Researcher: The target is the HTH arsR-type domain-containing protein.

Target sequence: MTENDTFLTNPRLFEEKANILKALAHPVRLCIVKGLIETGGSNVTNMQNCLDMPQSTISQHIGKLKAFGIIDWQRNGLEIIYSVSDENIKKLIEVLF

Starting binder: MSPFDAFMEAFDEAGALAMDLDDDYDDLSPEEREEALEEIRDARDTVDRAFRELMRDVDDEDEKEIAREHVRTVEEILARAEAKVAQ

The predicted pose of the binder on its target:
Amino acid sequence: MTENDTFLTNPRLFEEKANILKALAHPVRLCIVKGLIETGGSNVTNMQNCLDMPQSTISQHIGKLKAFGIIDWQRNGLEIIYSVSDENIKKLIEVLF
Amino acid sequence: MSPFDAFMEAFDEAGALAMDLDDDYDDLSPEEREEALEEIRDARDTVDRAFRELMRDVDDEDEKEIAREHVRTVEEILARAEAKVAQ
Repeated sequence: MTENDTFLTNPRLFEEKANILKALAHPVRLCIVKGLIETGGSNVTNMQNCLDMPQSTISQHIGKLKAFGIIDWQRNGLEIIYSVSDENIKKLIEVLF
Repeated sequence: MSPFDAFMEAFDEAGALAMDLDDDYDDLSPEEREEALEEIRDARDTVDRAFRELMRDVDDEDEKEIAREHVRTVEEILARAEAKVAQ
């Protein structure tokens, strides 16, 4: 056991990892993240069509994922493209599916 | 942080708040309901301030159009959360 990798020496690391798992612990959010990884990025309209949910519902889930740093956005013209760039998140999803 | 970035952050935080409240509506005490309504008002104020700053300071018409669209969405999100909490 290393000094930097225990709860006693680095409790914030464990809190951050637990929060990521908590944000992913929802079927809609898990589906959004998996879909963003598979497509390389998407706007809310495409997610709305794929999930058959209101845009406002999708935006709330996106807000949660963004708050925990799971997804980021980039502007492309009049669109906001959300994506997953963290390779650890991608590997986690790959393991689950 | 640019005005557009600040607006998008406020938008995303409002969505996260509404999602958290959606999970908890039935369990809130009267005091917790008042706290939730206050959080909703604060989120609305933060989005509105960020929107006004963006409209005043930014020349990029595409950013302004995106922000106008997002304001409509966040108003729907927060009004719905407010109505559920106030029941």

Modeller: All structures and outcomes here are computed, with no measured affinities behind them.

Researcher: The first candidate carries the binder mutations M19A and D22S. How does it fare?

Modeller: Predicted binding is stronger, so this becomes the parent sequence. In binder helix 1, M19 lies against target Q60 and H61, whereas A19 meets target Q60 and K64. S22 only grazes target Q60. Binder D23 also gains salt bridges to target R29 and K64, and binder R80 a hydrogen bond to target Q60. A smaller side chain may let these polar partners approach, though neither mutation can be credited alone.

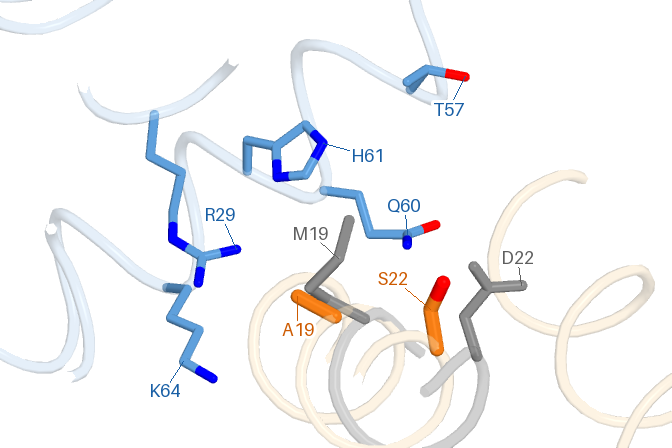
M19A and D22S near target R29, Q60, H61 and K64, with old side chains gray, new ones orange and target residues blue. Dashes in these pictures mark polar contacts in a single prediction; the text counts only contacts that most of the models share.

Researcher: What about G15L with K84L?

Modeller: The pair is expected to hurt badly. In binder helix 1, G15 brushes target Q60 and G63. Leucine reaches target S59 instead, while binder F11 loses that residue and binder T73 loses target S56. The added bulk may crowd a close fit. Binder position 84 has no lasting contact either way.

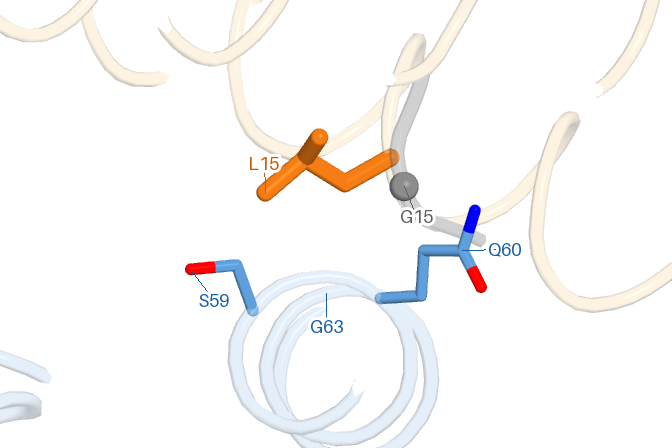
G15L beside target S59, Q60 and G63.

Researcher: And F4Y with D5N, early in helix 1?

Modeller: Predicted binding is much weaker. Tyrosine keeps phenylalanine's contacts with target W73, R75 and I80, and binder position 5 still skims target W73. Elsewhere, binder D60 loses its salt bridge to target R75, binder E63 shifts its packing from target R75 to L78, and binder E65 leaves target L78. The new hydroxyl might disturb this cluster, but D5N could contribute.

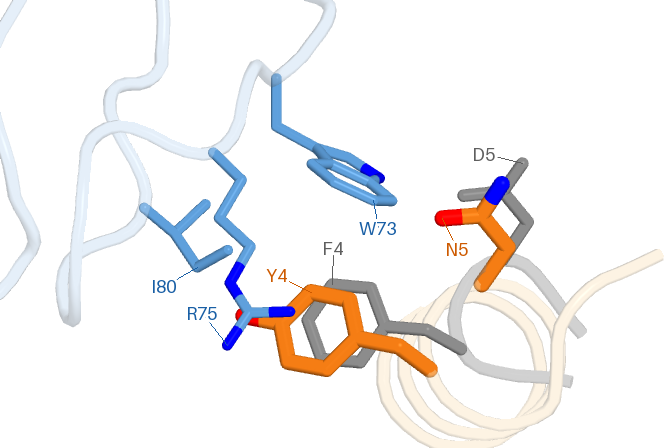
F4Y and D5N with target W73, R75 and I80.

Researcher: What happens with F4I and E63W?

Modeller: They are predicted to be strongly deleterious. Isoleucine retains only a faint touch on target W73. The tryptophan, in binder helix 3, covers target W73, R75 and I80 but gives up glutamate's salt bridge, and binder D23 loses target R29. An aromatic ring supplied from another helix apparently cannot make up for these losses.

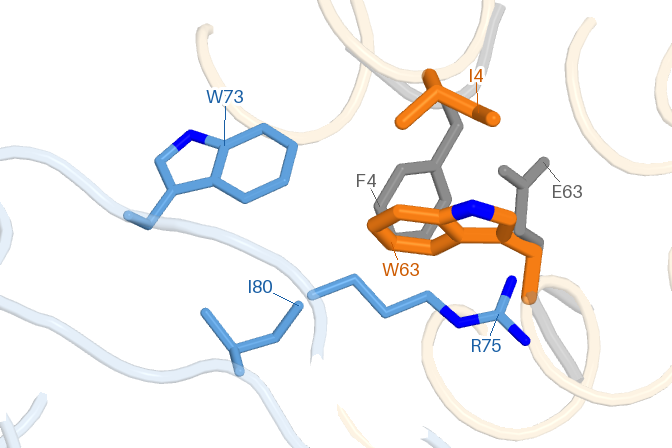
E63W and F4I with target W73, R75 and I80.

Researcher: How does G15L do alongside R80E?

Modeller: Predicted binding falls sharply. Leucine again takes over target S59 from binder F11. In binder helix 3, R80's hydrogen bonds to target S56 and Q60 vanish, plausibly because glutamate is shorter and cannot donate them. Binder T73's packing and E76's hydrogen bond at target S56 also go.

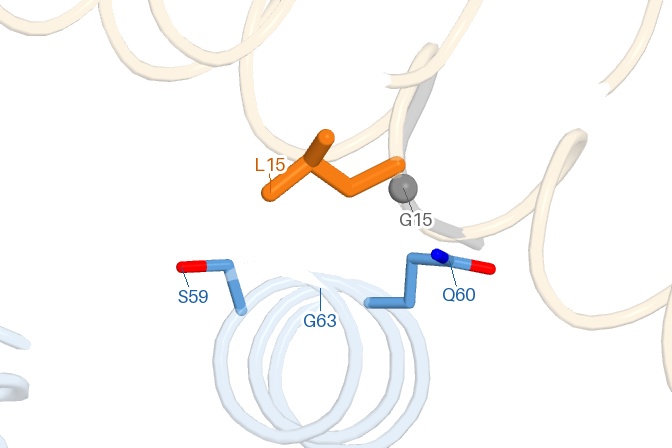
G15L near target S59, Q60 and G63.

Researcher: What about E63D and H70D, both in helix 3?

Modeller: This candidate is expected to hurt greatly. In the parent sequence, E63 forms a salt bridge with target R75, and H70 lightly touches target I80. The mutant cannot be placed reliably on the target, so contacts cannot explain the result.

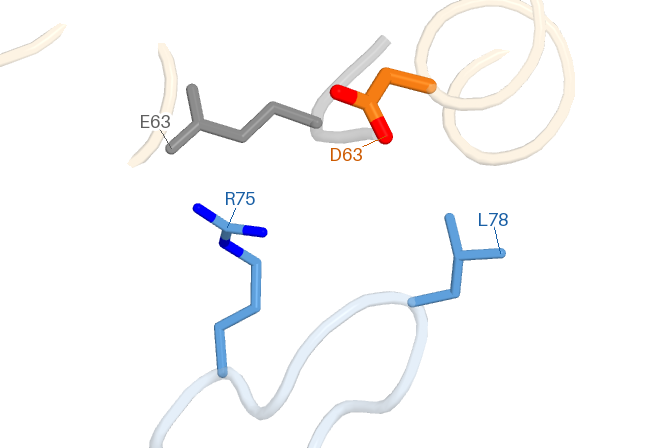
E63D laid onto the parent sequence's pose, near target R75 and L78.

Researcher: And G15L paired with E65A?

Modeller: Predicted binding is far weaker. Alanine keeps little of E65's contact with target L78. Leucine once more sits on target S59, with binder F11 and T73 losing the same contacts as before. That pattern recurs with different partner mutations, which points to crowding by leucine without isolating it.

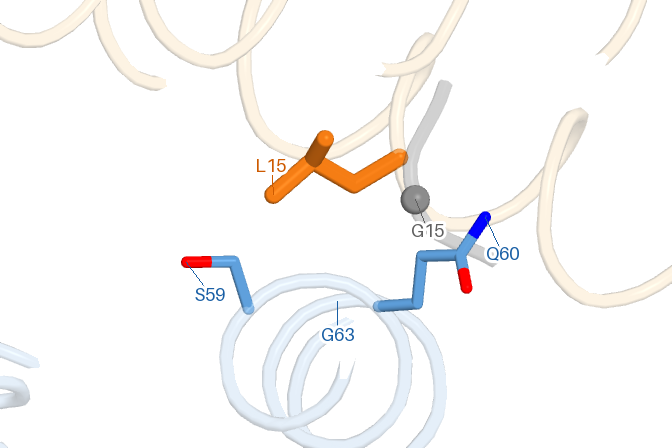
G15L with target S59, Q60 and G63.

Researcher: What do D12R and I77Q do?

Modeller: They are predicted to be highly deleterious. In the parent sequence, D12 in helix 1 rests against target K66, and I77 in helix 3 against target S56 and Q60. Arginine might repel that lysine, but no trustworthy arrangement of the complex emerges, so this is conjecture.

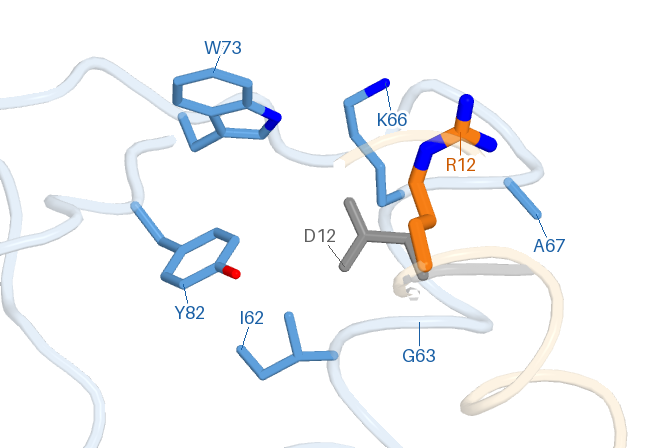
D12R laid onto the parent sequence's pose, near target G63, K66, W73 and Y82.

Researcher: How about H70W with R80H?

Modeller: Expected binding is much weaker. Tryptophan turns a light touch on target I80 into packing, but histidine makes neither of R80's hydrogen bonds. Binder F11 also loses target S59, and binder E76 its hydrogen bond to target S56. The local gain seems too small to offset those losses.

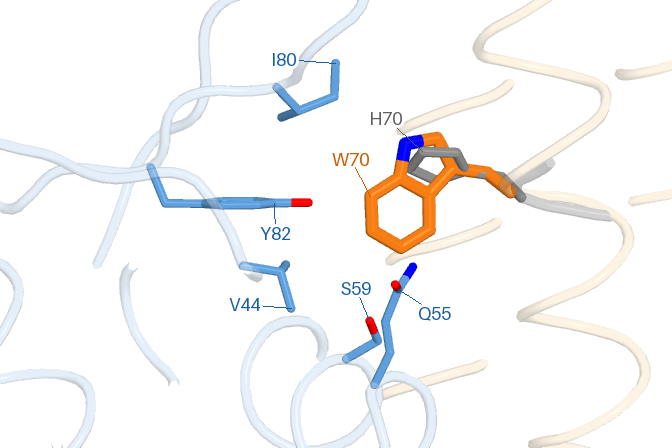
H70W among target V44, Q55, S59, I80 and Y82.

Researcher: What follows from I66V and E76S in helix 3?

Modeller: They are expected to hurt. Valine keeps target L78 and I80 but loses isoleucine's contact with target R75. Serine loses E76's packing and hydrogen bond at target S56, and binder R80's hydrogen bonds disappear too. Both replacements may simply lack reach.

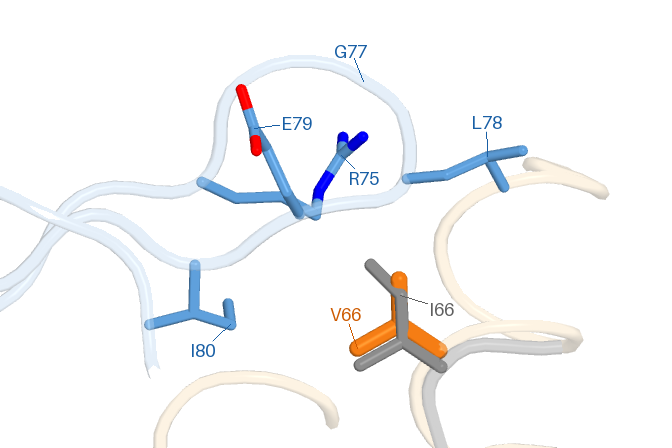
I66V beside target R75, L78 and I80.

Researcher: And I77S together with R80L?

Modeller: Predicted binding drops steeply. Serine hydrogen-bonds to the backbone of target S56, and a backbone hydrogen bond links it to target Q60, while binder T73 gains target Q55. Leucine, however, cannot replace arginine's hydrogen bonds. Binder D23 also loses its salt bridges, and binder E65 loses target L78. New hydrogen bonds can thus accompany a poorer interface overall.

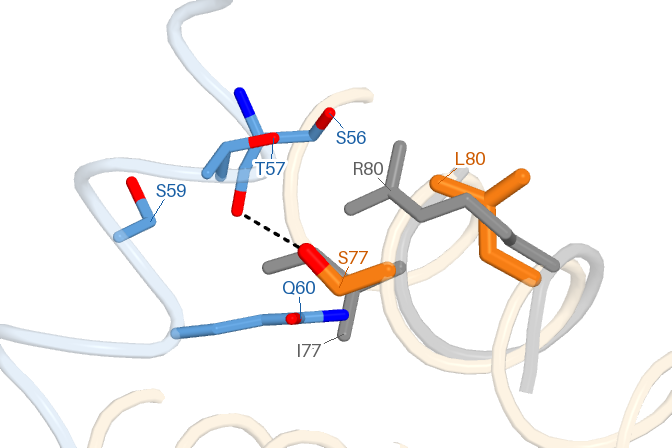
I77S and R80L with target S56, T57, S59 and Q60.

Researcher: What about E76D with I77V?

Modeller: The pair is predicted to be deleterious. Aspartate preserves glutamate's contacts with target S56, but valine no longer reaches target Q60. Binder R80 loses its bond to that glutamine, and binder T73 leaves target S56. Side-chain length appears to matter here even when the chemistry is conserved.

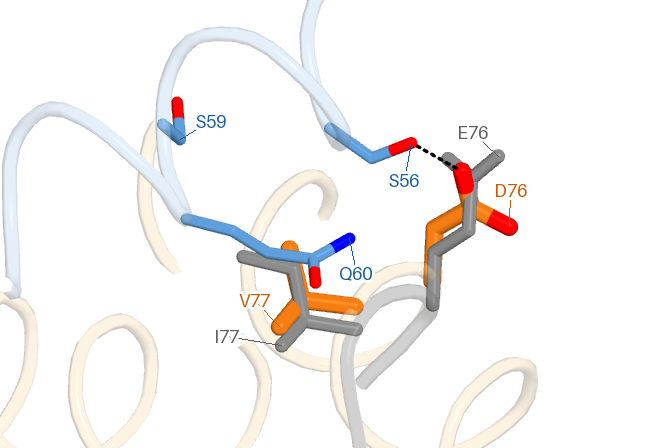
I77V and E76D near target S56, S59 and Q60.

Researcher: How do M8F and E65G compare with the parent sequence?

Modeller: Predicted binding is far weaker. In binder helix 1, phenylalanine meets target W73 and I80 just as methionine does, while glycine gives up E65's contact with target L78. Glycine may destabilize helix 3, or the rigid ring may fit poorly. The contacts alone do not explain so large a drop.

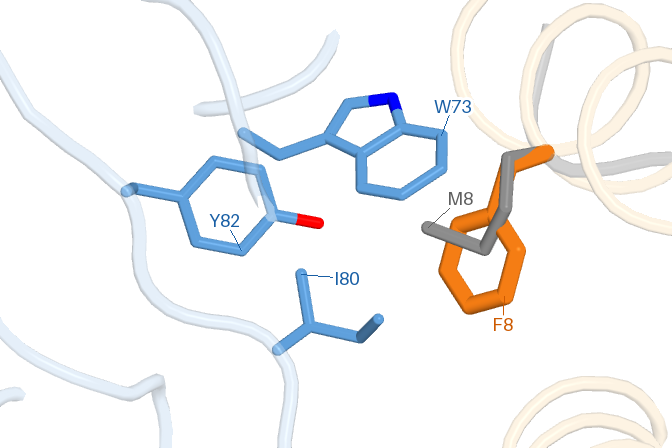
M8F beside target W73, I80 and Y82.

Researcher: And F11R with A18L, in helix 1?

Modeller: They are expected to hurt severely. Arginine trades F11's packing against target S59 for a hydrogen bond to target Y82. Leucine stays on target Q60 like alanine, but binder I77 loses that residue, and binder E65 loses target L78. New contacts from binder T73 and R80 to target Q55 and T57, respectively, apparently do not compensate.

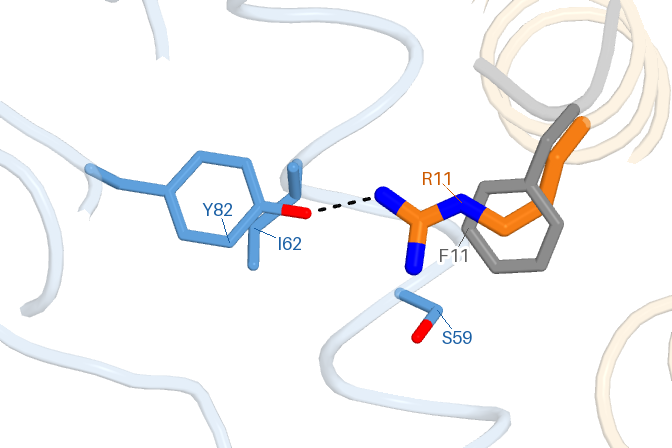
F11R near target S59, I62 and Y82.

Researcher: What about F11L and G15S?

Modeller: This candidate is predicted to be strongly deleterious. It changes both the binder ring resting on target S59 and the glycine near target Q60 and G63. Its placement is too uncertain to say which contacts survive.

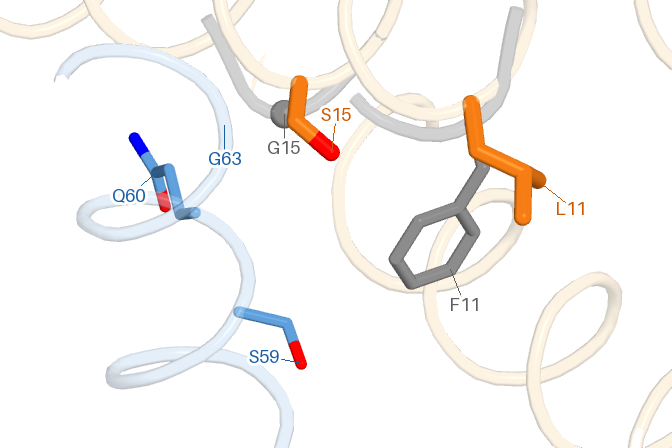
G15S and F11L laid onto the parent sequence's pose, near target S59, Q60 and G63.

Researcher: How does D5K with F11V fare?

Modeller: Predicted binding is much weaker. Lysine, like aspartate, only skims target W73. Valine loses F11's contact with target S59, and binder E76 loses its hydrogen bond to target S56. Together with the other F11 mutations, this suggests that the large ring suits the site, although each comes with a second change.

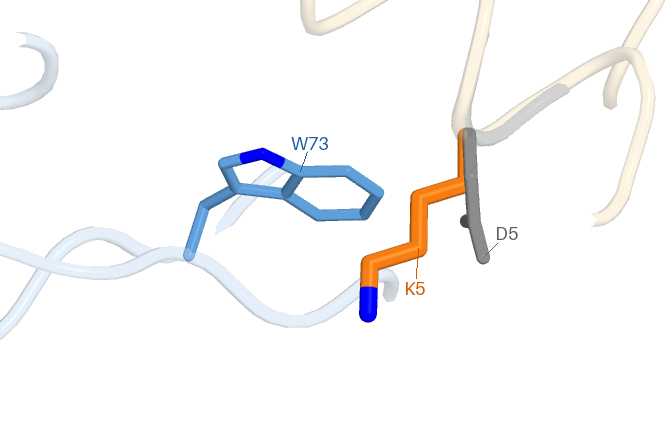
D5K beside target W73.

Researcher: What happens with D12L and D20N, in helix 1?

Modeller: They are predicted to be beneficial, and both join the parent sequence. Where aspartate meets only target K66, leucine nestles against target G63, K66, W73 and Y82. The aromatic rings and lysine's hydrocarbon stem plausibly favor a nonpolar partner. Asparagine replaces D20's salt bridge to target K64 with a hydrogen bond and packing. The two contributions cannot be separated.

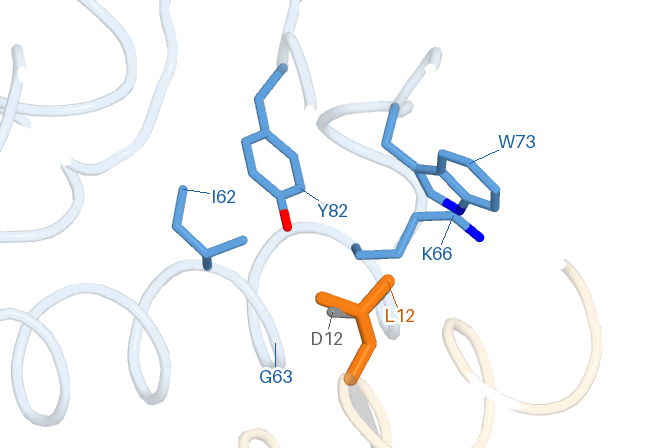
D12L among target I62, G63, K66, W73 and Y82.

Researcher: What do E9Q and E63Q do on that background?

Modeller: They are predicted to be neutral, so the parent sequence stays. Position 9, in binder helix 1, makes no lasting contact in either form. Binder Q63 still lies against target R75 without the salt bridge, suggesting that this charge pairing is dispensable.

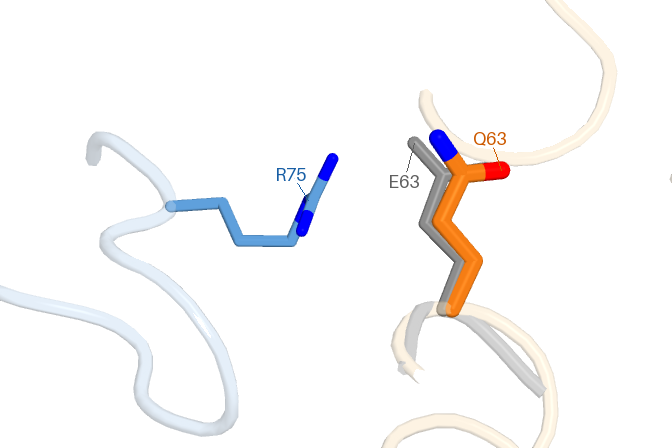
E63Q beside target R75.

Researcher: And E63K with I66L?

Modeller: Predicted binding is about the same, and neither mutation is kept. Lysine rests against target R75 despite their like charges, while leucine preserves isoleucine's contacts with target R75, L78 and I80. Binder E9 gains a hydrogen bond to target W73. Packing may matter more than charge at binder position 63.

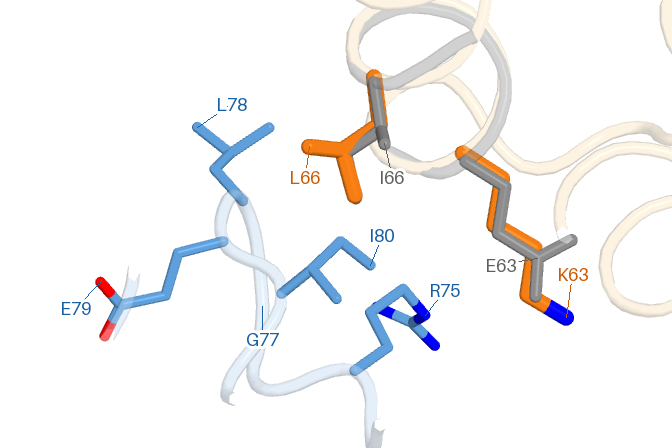
I66L and E63K near target R75, L78 and I80.

Researcher: Which candidate is best overall?

Modeller: The one carrying D12L, M19A, D20N and D22S. Its predicted binding is far stronger than the starting binder's, and its interface is modelled with confidence.

Final sequence: MSPFDAFMEAFLEAGALAANLSDDYDDLSPEEREEALEEIRDARDTVDRAFRELMRDVDDEDEKEIAREHVRTVEEILARAEAKVAQ

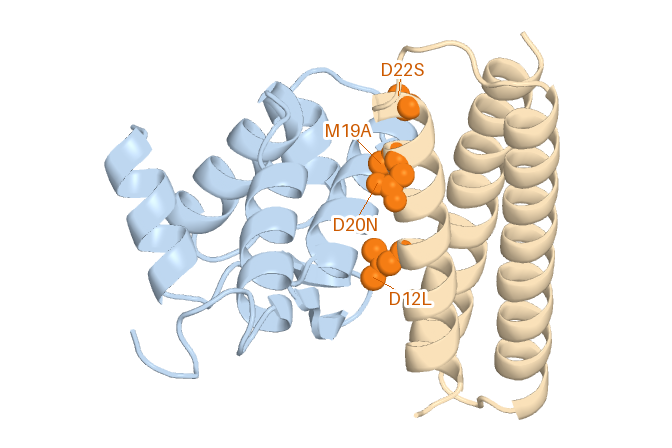
The whole final complex, with the target pale blue, the binder pale orange and side chains that differ from the start as orange spheres.

Researcher: What does this target want from a binder?

Modeller: The mutations come in pairs, so preferences at single positions are inferences. On binder helix 1, the predictions favor a nonpolar face: F4 and M8 against target W73 and I80, F11's ring on target S59, and L12 against target K66, W73 and Y82. Further along, they favor small binder residues, G15 and A19, followed by polar N20 for target K64 and acidic D23 for target R29 and K64.

On binder helix 3, they favor isoleucine or leucine at 66, spanning target R75, L78 and I80, with binder E65 also on target L78. Binder position 63 tolerates long, flexible glutamate, glutamine or lysine. Binder E76, I77 and R80 supply the reach and hydrogen bonds that suit target S56 and Q60.

The predictions argue against adding bulk at binder position 15, replacing binder F4 or F11, or shortening the binder side chains at 65, 66, 76, 77 and 80. They also discourage gaining one local contact at the expense of the network around target S56, S59 and Q60.